# Nanobody substitutions against a MerR-type helix-turn-helix protein

The target, an HTH merR-type domain-containing protein from Pseudonocardiaceae: MAVKLVSSGVLARELGVTVRTVQHWVADGLIEPDARTAGGHARFDVARVRAELLADRPQARPRPGQG

The starting nanobody (VHH): QVQLQESGGGLVQAGGSLRLSCAASERTLSRYNVGWFRQGPGKEREFAAAITRKKDRTYYADSVKGRFTISRDNDKNTVYLQMNSLKPDDTAVYYCAAARVFGLDPGEYDKFISYWGQGTQVTVSS

The two are predicted to dock like this:
């Protein structure tokens, strides 16, 4: 399956935070984009970011396919 | 698995000071943003202060700005909360929390917390 890359705004919505929060995380090096567009805009794999942020937590459930 | 242990709570008169400590079971606390949350009687748990893992940037709730100071000592694998000018409204159980990131805006501070401490009681009498 192709990896779906999303904008900072979509990532923020998926994670339940503001886009300002995502932008600060990137600026402080706490997460890194998976790619950037030709115009320099960050793109993210939501599943990779979520897994990174939750790596040290008990999994609430396995991630299912897209619902 | 990281275990967090708070200490330094107790009974203090209004205007007094306490220093809380949060120590980790492994020498890994430098890999986390660390924050303090508190829950007063009959209230919801609320954010008090945090320090970031990379640049030691600090954040404070408006209710504690200027009175509380968060700091990190990586050599001792410990984060501190210095609490000055204590008021009865500061009475709460104080929890240490560790996370790879914290949200920066109200309602999102605790979304990604990996570990919680057990809490330490602070009681401020008038």
């Amino acid at each position: 399956m192709a990896v779906k890359l999303v904008s900072s705004g979509v990532l923020a919505r998926e994670l339940g935070v503001t886009v300002r929060t995502v932008q600060h995380w990137v600026a402080d090096g706490l997460i890194e984009p998976d790619a950037r567009t030709a115009g320099g805009h960050a793109r993210f794999d939501v599943a990779r970011v979520r897994a990174e942020l939750l790596a040290d937590r008990p999994q609430a459930r396995p991630r299912p396919g897209q619902g | 698995q990281v275990q967090l242990q708070e200490s330094g709570g107790g009974l203090v008169q209004a205007g007094g000071s306490l220093r809380l400590s949060c120590a980790a079971s492994e020498r890994t606390l430098s890999r986390y943003n660390v924050g303090w949350f508190r829950q007063g009687p009959g209230k919801e748990r609320e954010f008090a202060a945090a320090i970031t893992r990379k640049k030691d940037r600090t954040y404070y709730a408006d209710s504690v700005k200027g009175r509380f100071t968060i700091s990190r000592d990586n050599d001792k694998n410990t984060v501190y909360l210095q609490m000055n000018s204590l008021k009865p409204d500061d009475t709460a159980v104080y929890y240490c929390a560790a996370a790879r990131v914290f949200g920066l805006d109200p309602g999102e501070y605790d979304k990604f917390i990996s570990y919680w401490g057990q809490g330490t009681q602070v009681t401020v009498s008038s």

The target site has a hydrophobic patch (Leu15, Val17, Trp25, Leu30, Leu53, Leu54), a polar stretch (Thr18, Arg20, Thr21, His24), and acidic points at Asp28 and Asp56. The binder covers it mainly with CDR3. Numbering is sequential along each chain and follows no antibody scheme. All structures and binding changes here are computed, not measured.

## CDR3 on the target's helices

In trial 1, the L104G/D105P/F112L variant is modelled as a far weaker binder. The parent's Phe112 rests on target Leu15, Val17, Trp25 and Leu53, while its Leu104 and Asp105 hold the polar stretch. The variant cannot be placed reliably, perhaps because both areas are disturbed.

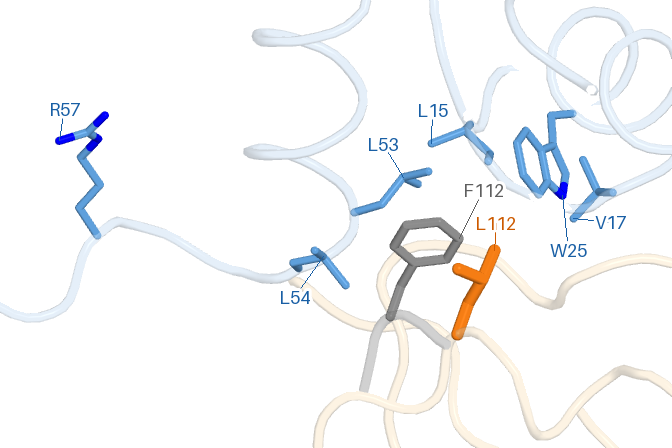
F112L near target Leu15, Trp25 and Leu53, with the old side chain gray, the new orange and target residues blue. Dashes in these pictures mark polar contacts in a single prediction; the text follows the consensus of the predictions, so the two can differ.

In trial 2, L104Q/D105T is expected to lower affinity. The parent's Leu104 lies against target Thr21 and His24, and its Asp105 forms a salt bridge with target Arg20. Losing hydrophobic surface and charge could be the cost, though the new pose is uncertain.

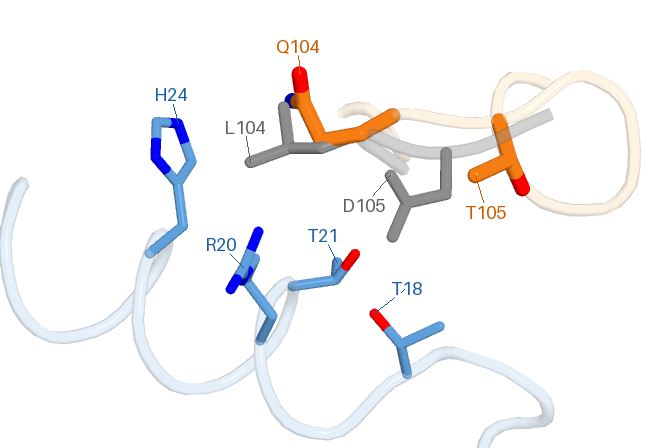
L104Q/D105T beside target Thr18, Arg20, Thr21 and His24.

Given R53W/F102M in trial 3, predicted binding is diminished. In the parent, Arg53 hydrogen-bonds to the backbone of target Leu30, and the Phe102 backbone to target Trp25. Without a dependable variant structure, the cause stays open.

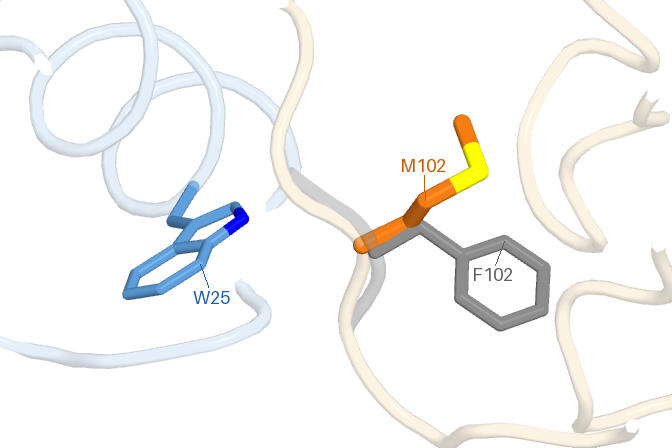
F102M beside target Trp25.

## The patch around target Leu30 and Leu53

Trial 4's T52Q/R100K variant is modelled as a stronger binder and becomes the parent. Binder Gln52 reaches target Leu30, where threonine made no lasting contact, and position 100 trades a salt bridge with target Asp56 for packing against target Leu53. The new packing may outweigh that trade and the contacts lost from binder Arg53 to target Leu30 and from binder Phe112 to target Val17.

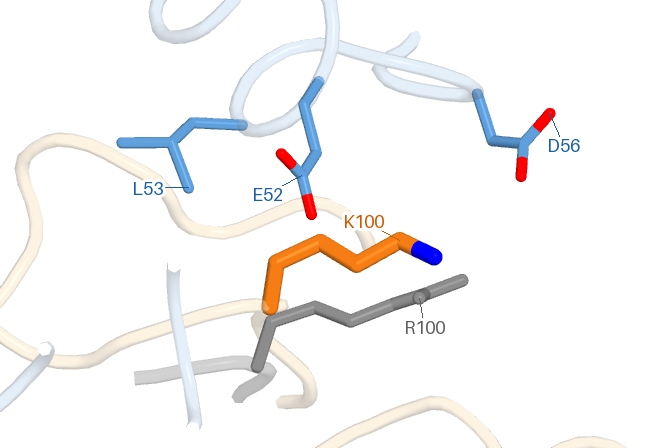
R100K near target Glu52, Leu53 and Asp56.

In trial 5, F112M/I113P is expected to lower affinity sharply. Methionine removes the ring that covered the hydrophobic patch, and proline constrains a backbone that hydrogen-bonded to target Arg57. Either might matter, but no trustworthy pose emerges.

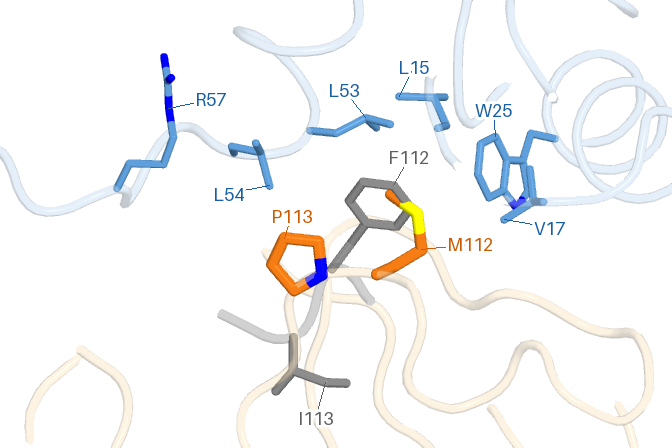
F112M/I113P near target Trp25, Leu53, Leu54 and Arg57.

Given V101F/E108W in trial 6, predicted binding is greatly diminished. The parent's Val101 fits among target Trp25, Leu30 and Leu53, and its Glu108 hydrogen-bonds to target Thr21 and the Thr18 backbone. Large rings plausibly crowd both places, although their placement is unresolved.

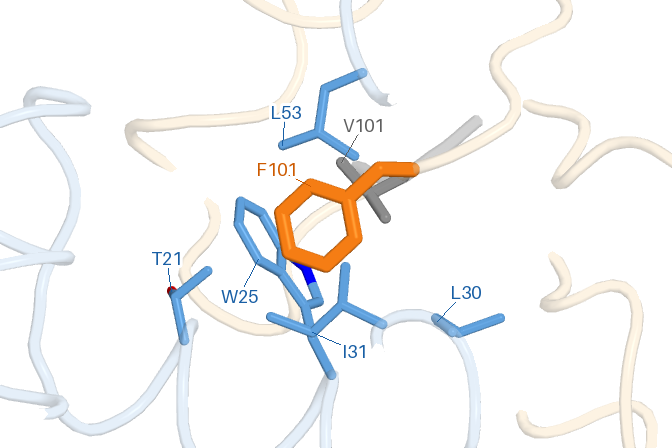
V101F laid onto the parent's pose, with target Trp25, Leu30 and Leu53.

## The stretch from target Thr18 to His24

Trial 7's L104I/D105E variant is modelled as binding about equally well, so the parent stays. Binder Ile104 loses backbone hydrogen bonds but nestles against target Arg20, Thr21 and His24, and binder Glu105 keeps the salt bridge. Binder Tyr59 also gains a hydrogen bond to target His24, so gains and losses may cancel.

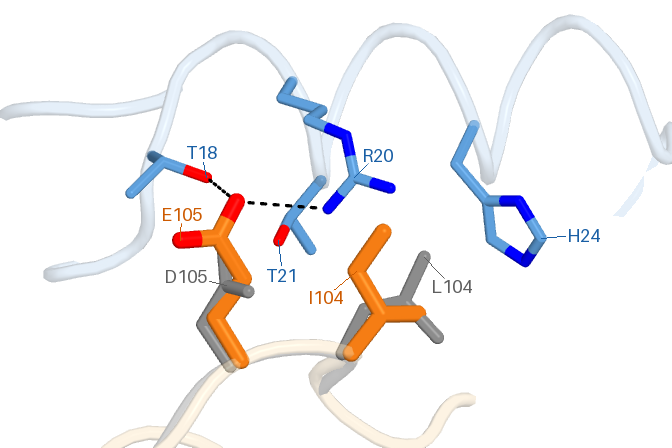
L104I/D105E beside target Thr18, Arg20, Thr21 and His24.

In trial 8, Y32F/L104P is expected to lower affinity. Without a hydroxyl, binder Phe32 only grazes target Asp56, and binder Pro104 gives up leucine's hold on the polar stretch. A new hydrogen bond from binder Lys111 to the backbone of target Gly16 apparently does not compensate.

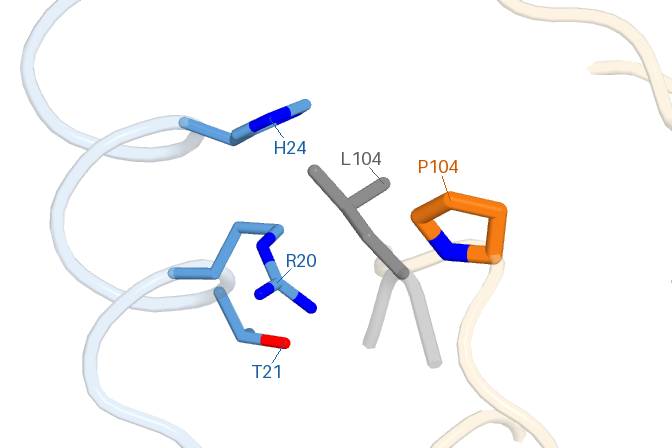
L104P near target Arg20, Thr21 and His24.

Given G103S/S114G in trial 9, predicted binding is diminished. Both positions only skim the target before and after, so the effect may be indirect. Despite gaining hydrogen bonds, binder Asp105 loses its salt bridge with target Arg20, and binder Glu108 loses its bond to the backbone of target Thr18.

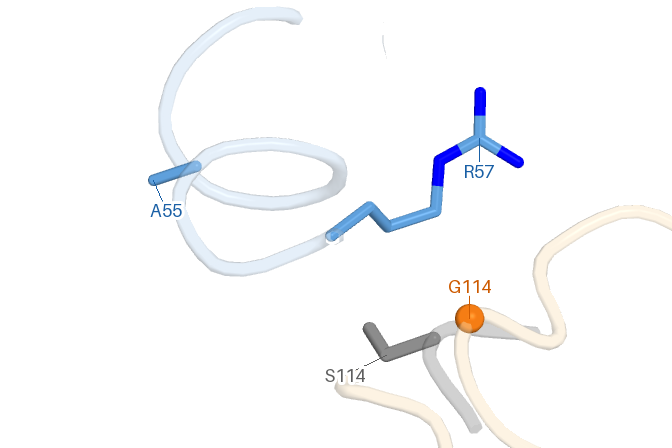
S114G near target Ala55 and Arg57.

## CDR3 across the site

Trial 10's K100R/L104D/F112E variant is modelled as a far weaker binder. Position 100 reverts to arginine, and two hydrophobic binder residues become acidic. The pose is unreliable, but burying a carboxylate against target Trp25 and the nearby leucines would probably be costly.

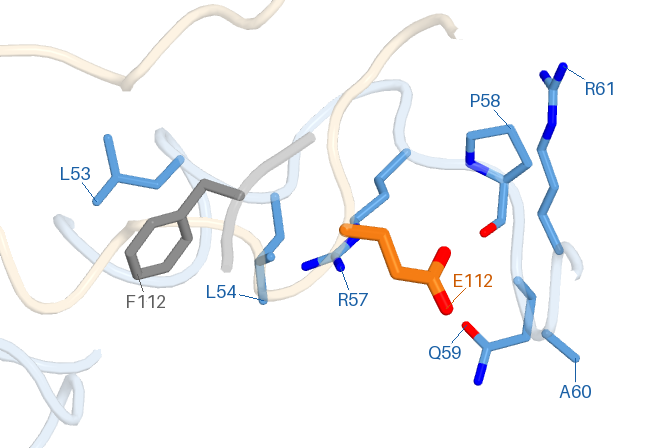
F112E laid onto the parent's pose, with target Leu53, Leu54 and Arg57.

In trial 11, G103A/D110F/S114D is expected to lower affinity steeply. These binder positions have little or no target contact in the parent, and the variant has no settled pose, so contacts do not explain the drop. Loop shape may be involved.

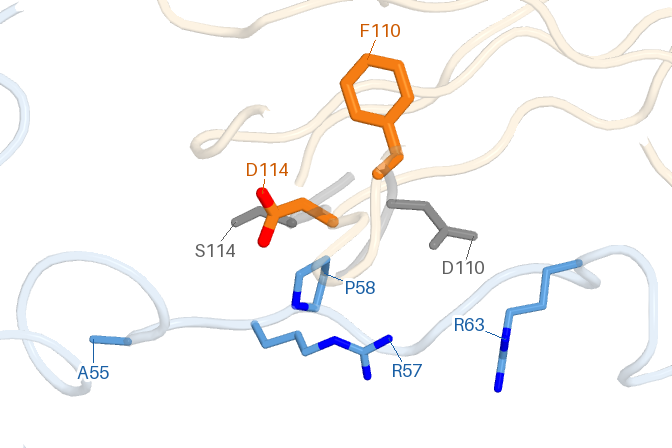
D110F/S114D near target Ala55, Arg57, Pro58 and Arg63.

Given Y32A/L104I/D105S in trial 12, predicted binding is greatly diminished. Alanine cannot make tyrosine's hydrogen bond to target Asp56, and serine has no charge to offer target Arg20. No reliable complex results, but since L104I is tolerated in trial 7, the other two substitutions are likelier causes.

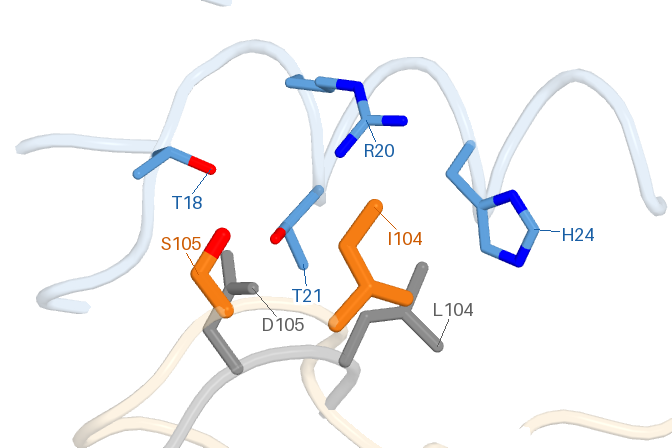
L104I/D105S beside target Thr18, Arg20, Thr21 and His24.

## Around target Asp28 and Asp56

Trial 13's R57D/K100N/D110E variant is modelled as a weaker binder. Binder position 57 loses its salt bridge with target Asp28 and sets a like charge beside it, a probable penalty. Binder Asn100 exchanges packing against target Leu53 for a hydrogen bond to the backbone of target Glu52, while binder Glu110 stays unengaged.

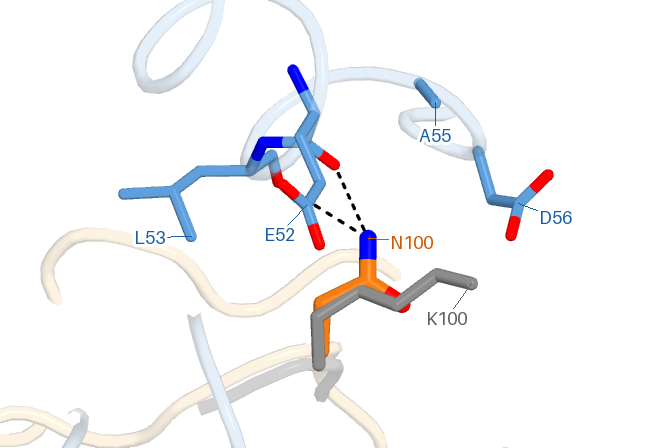
K100N near target Glu52, Leu53 and Asp56.

In trial 14, N33S/D105E/Y115F is expected to raise affinity, and all three are carried forward. Binder Phe115 loses a hydrogen bond to the backbone of target Asp56 but extends its packing to target Pro58. In the binder, Glu105 keeps the salt bridge, Ser33 makes no regular contact, and Arg53 and Lys54 return to target Leu30. Added packing may explain the gain, though no substitution is isolated.

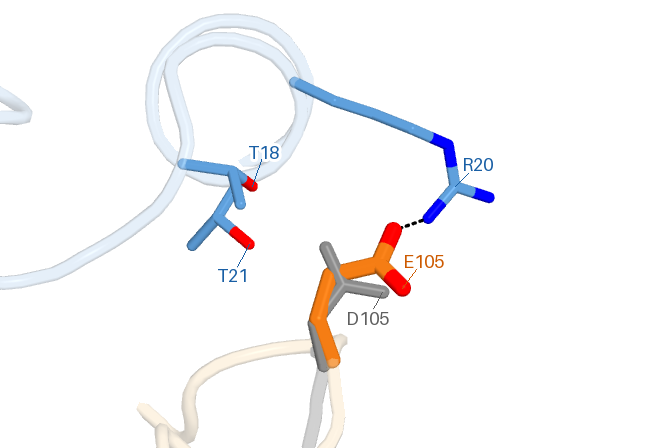
D105E beside target Thr18, Arg20 and Thr21.

Given Y32R/L104Y/I113P in trial 15, predicted binding is diminished. Binder Arg32 forms a salt bridge with target Asp56, binder Tyr104 hydrogen-bonds to target Asp28, and binder Pro113 retains the backbone bond to target Arg57. These contacts do not explain the decline, though binder Phe112 shifting from target Leu15 to Val17 may contribute.

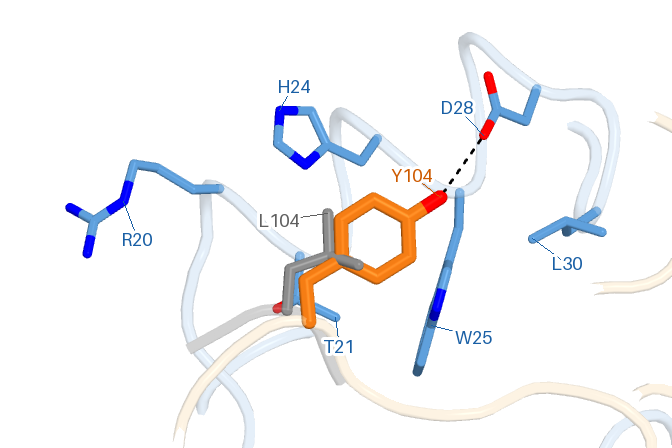
L104Y near target Thr21, His24, Trp25 and Asp28.

## The hydrophobic patch and its edges

Trial 16's D110Q/F112V variant is modelled as a far weaker binder. The parent's Asp110 only brushes target Arg57, so suspicion falls on valine, probably too short to span target Leu15, Trp25, Leu53 and Leu54. The variant's own contacts are uncertain.

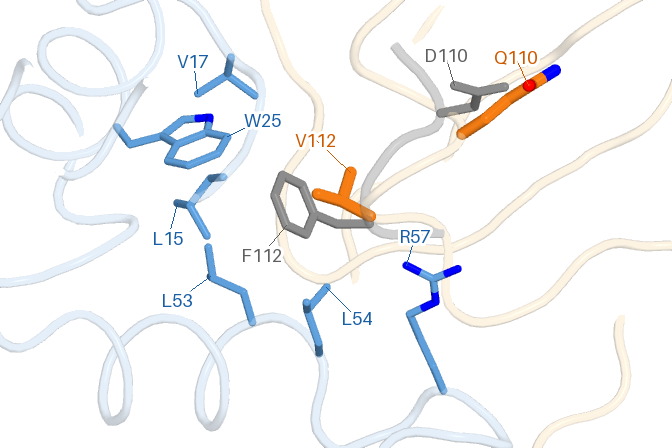
D110Q/F112V near target Leu15, Trp25, Leu53 and Arg57.

In trial 17, Y32D/L104I is expected to raise affinity, and the variant becomes the parent. Binder Ile104 swaps a backbone hydrogen bond for packing against target Arg20, binder Glu105 gains a hydrogen bond to target Thr18, and binder Ser114 settles against target Asp56. Binder Asp32 loses tyrosine's contacts and puts a like charge near that same aspartate, so the contacts explain the gain only in part.

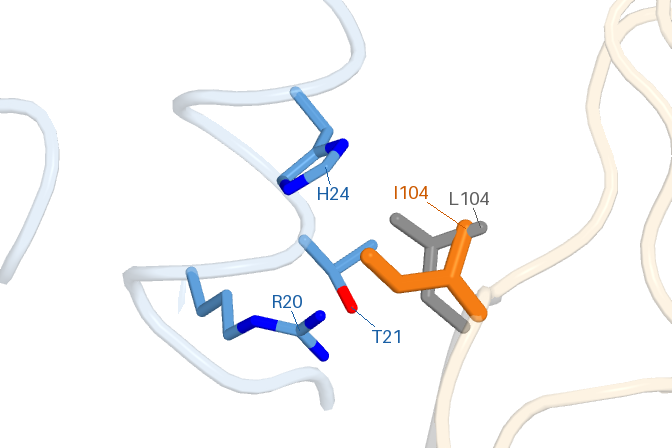
L104I beside target Arg20, Thr21 and His24.

Given R57K/V101K/I113E in trial 18, predicted binding is greatly diminished. R57K conserves charge, but the other substitutions add charges by the hydrophobic patch and target Arg57. Lysine in valine's snug nonpolar site is the likeliest problem, though there is no firm pose to confirm it.

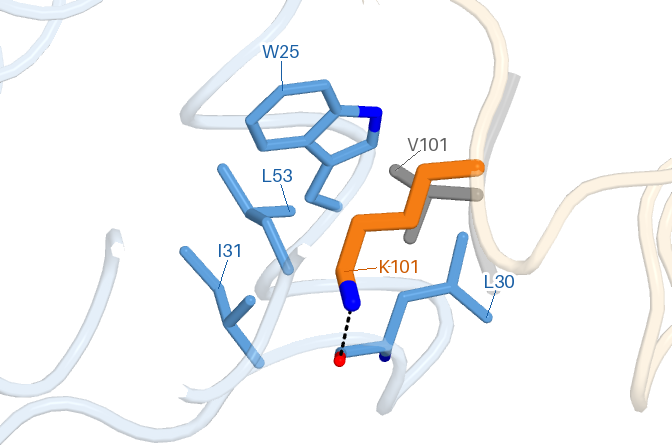
V101K near target Trp25, Leu30 and Leu53.

## The whole interface

The best design comes from trial 17, carries Y32D/N33S/T52Q/R100K/L104I/D105E/Y115F, and is predicted to bind far better than the start: QVQLQESGGGLVQAGGSLRLSCAASERTLSRDSVGWFRQGPGKEREFAAAIQRKKDRTYYADSVKGRFTISRDNDKNTVYLQMNSLKPDDTAVYYCAAAKVFGIEPGEYDKFISFWGQGTQVTVSS

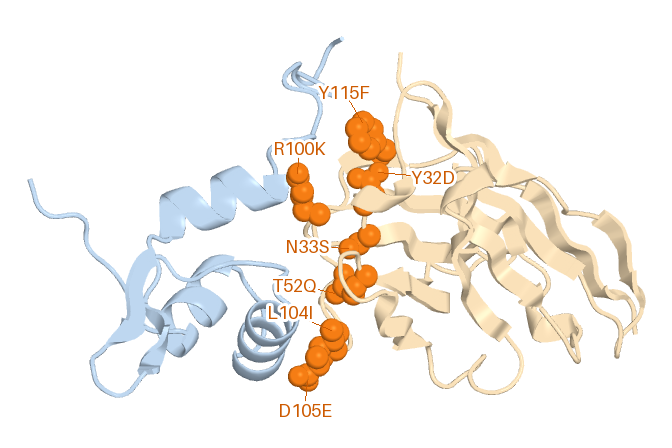
The final complex, with the target pale blue, the binder pale orange and side chains that differ from the start as orange spheres.

The predictions favor a binder that covers the hydrophobic patch with an aromatic Phe112 and a compact Val101. Every variant replacing either fares far worse, though always with other substitutions present. Along the polar stretch, they favor leucine or isoleucine at binder position 104, an acid at 105 for target Arg20, and binder Glu108 for hydrogen bonds to target Thr18 and Thr21.

At the edges, the favored binder has Gln52, Arg53 and Lys54 on target Leu30, and its Arg57 pairs with target Asp28. Its Lys100 lies against target Leu53 and, like its Arg27, forms a salt bridge with target Asp56, where its Phe115 also packs.

The predictions argue against charge or bulk at binder position 101, a non-aromatic residue at 112, a neutral one at 105 and an acid at 57. Variants that put proline into CDR3 or replace binder Gly103 also fare worse, which suggests preserving the loop's shape.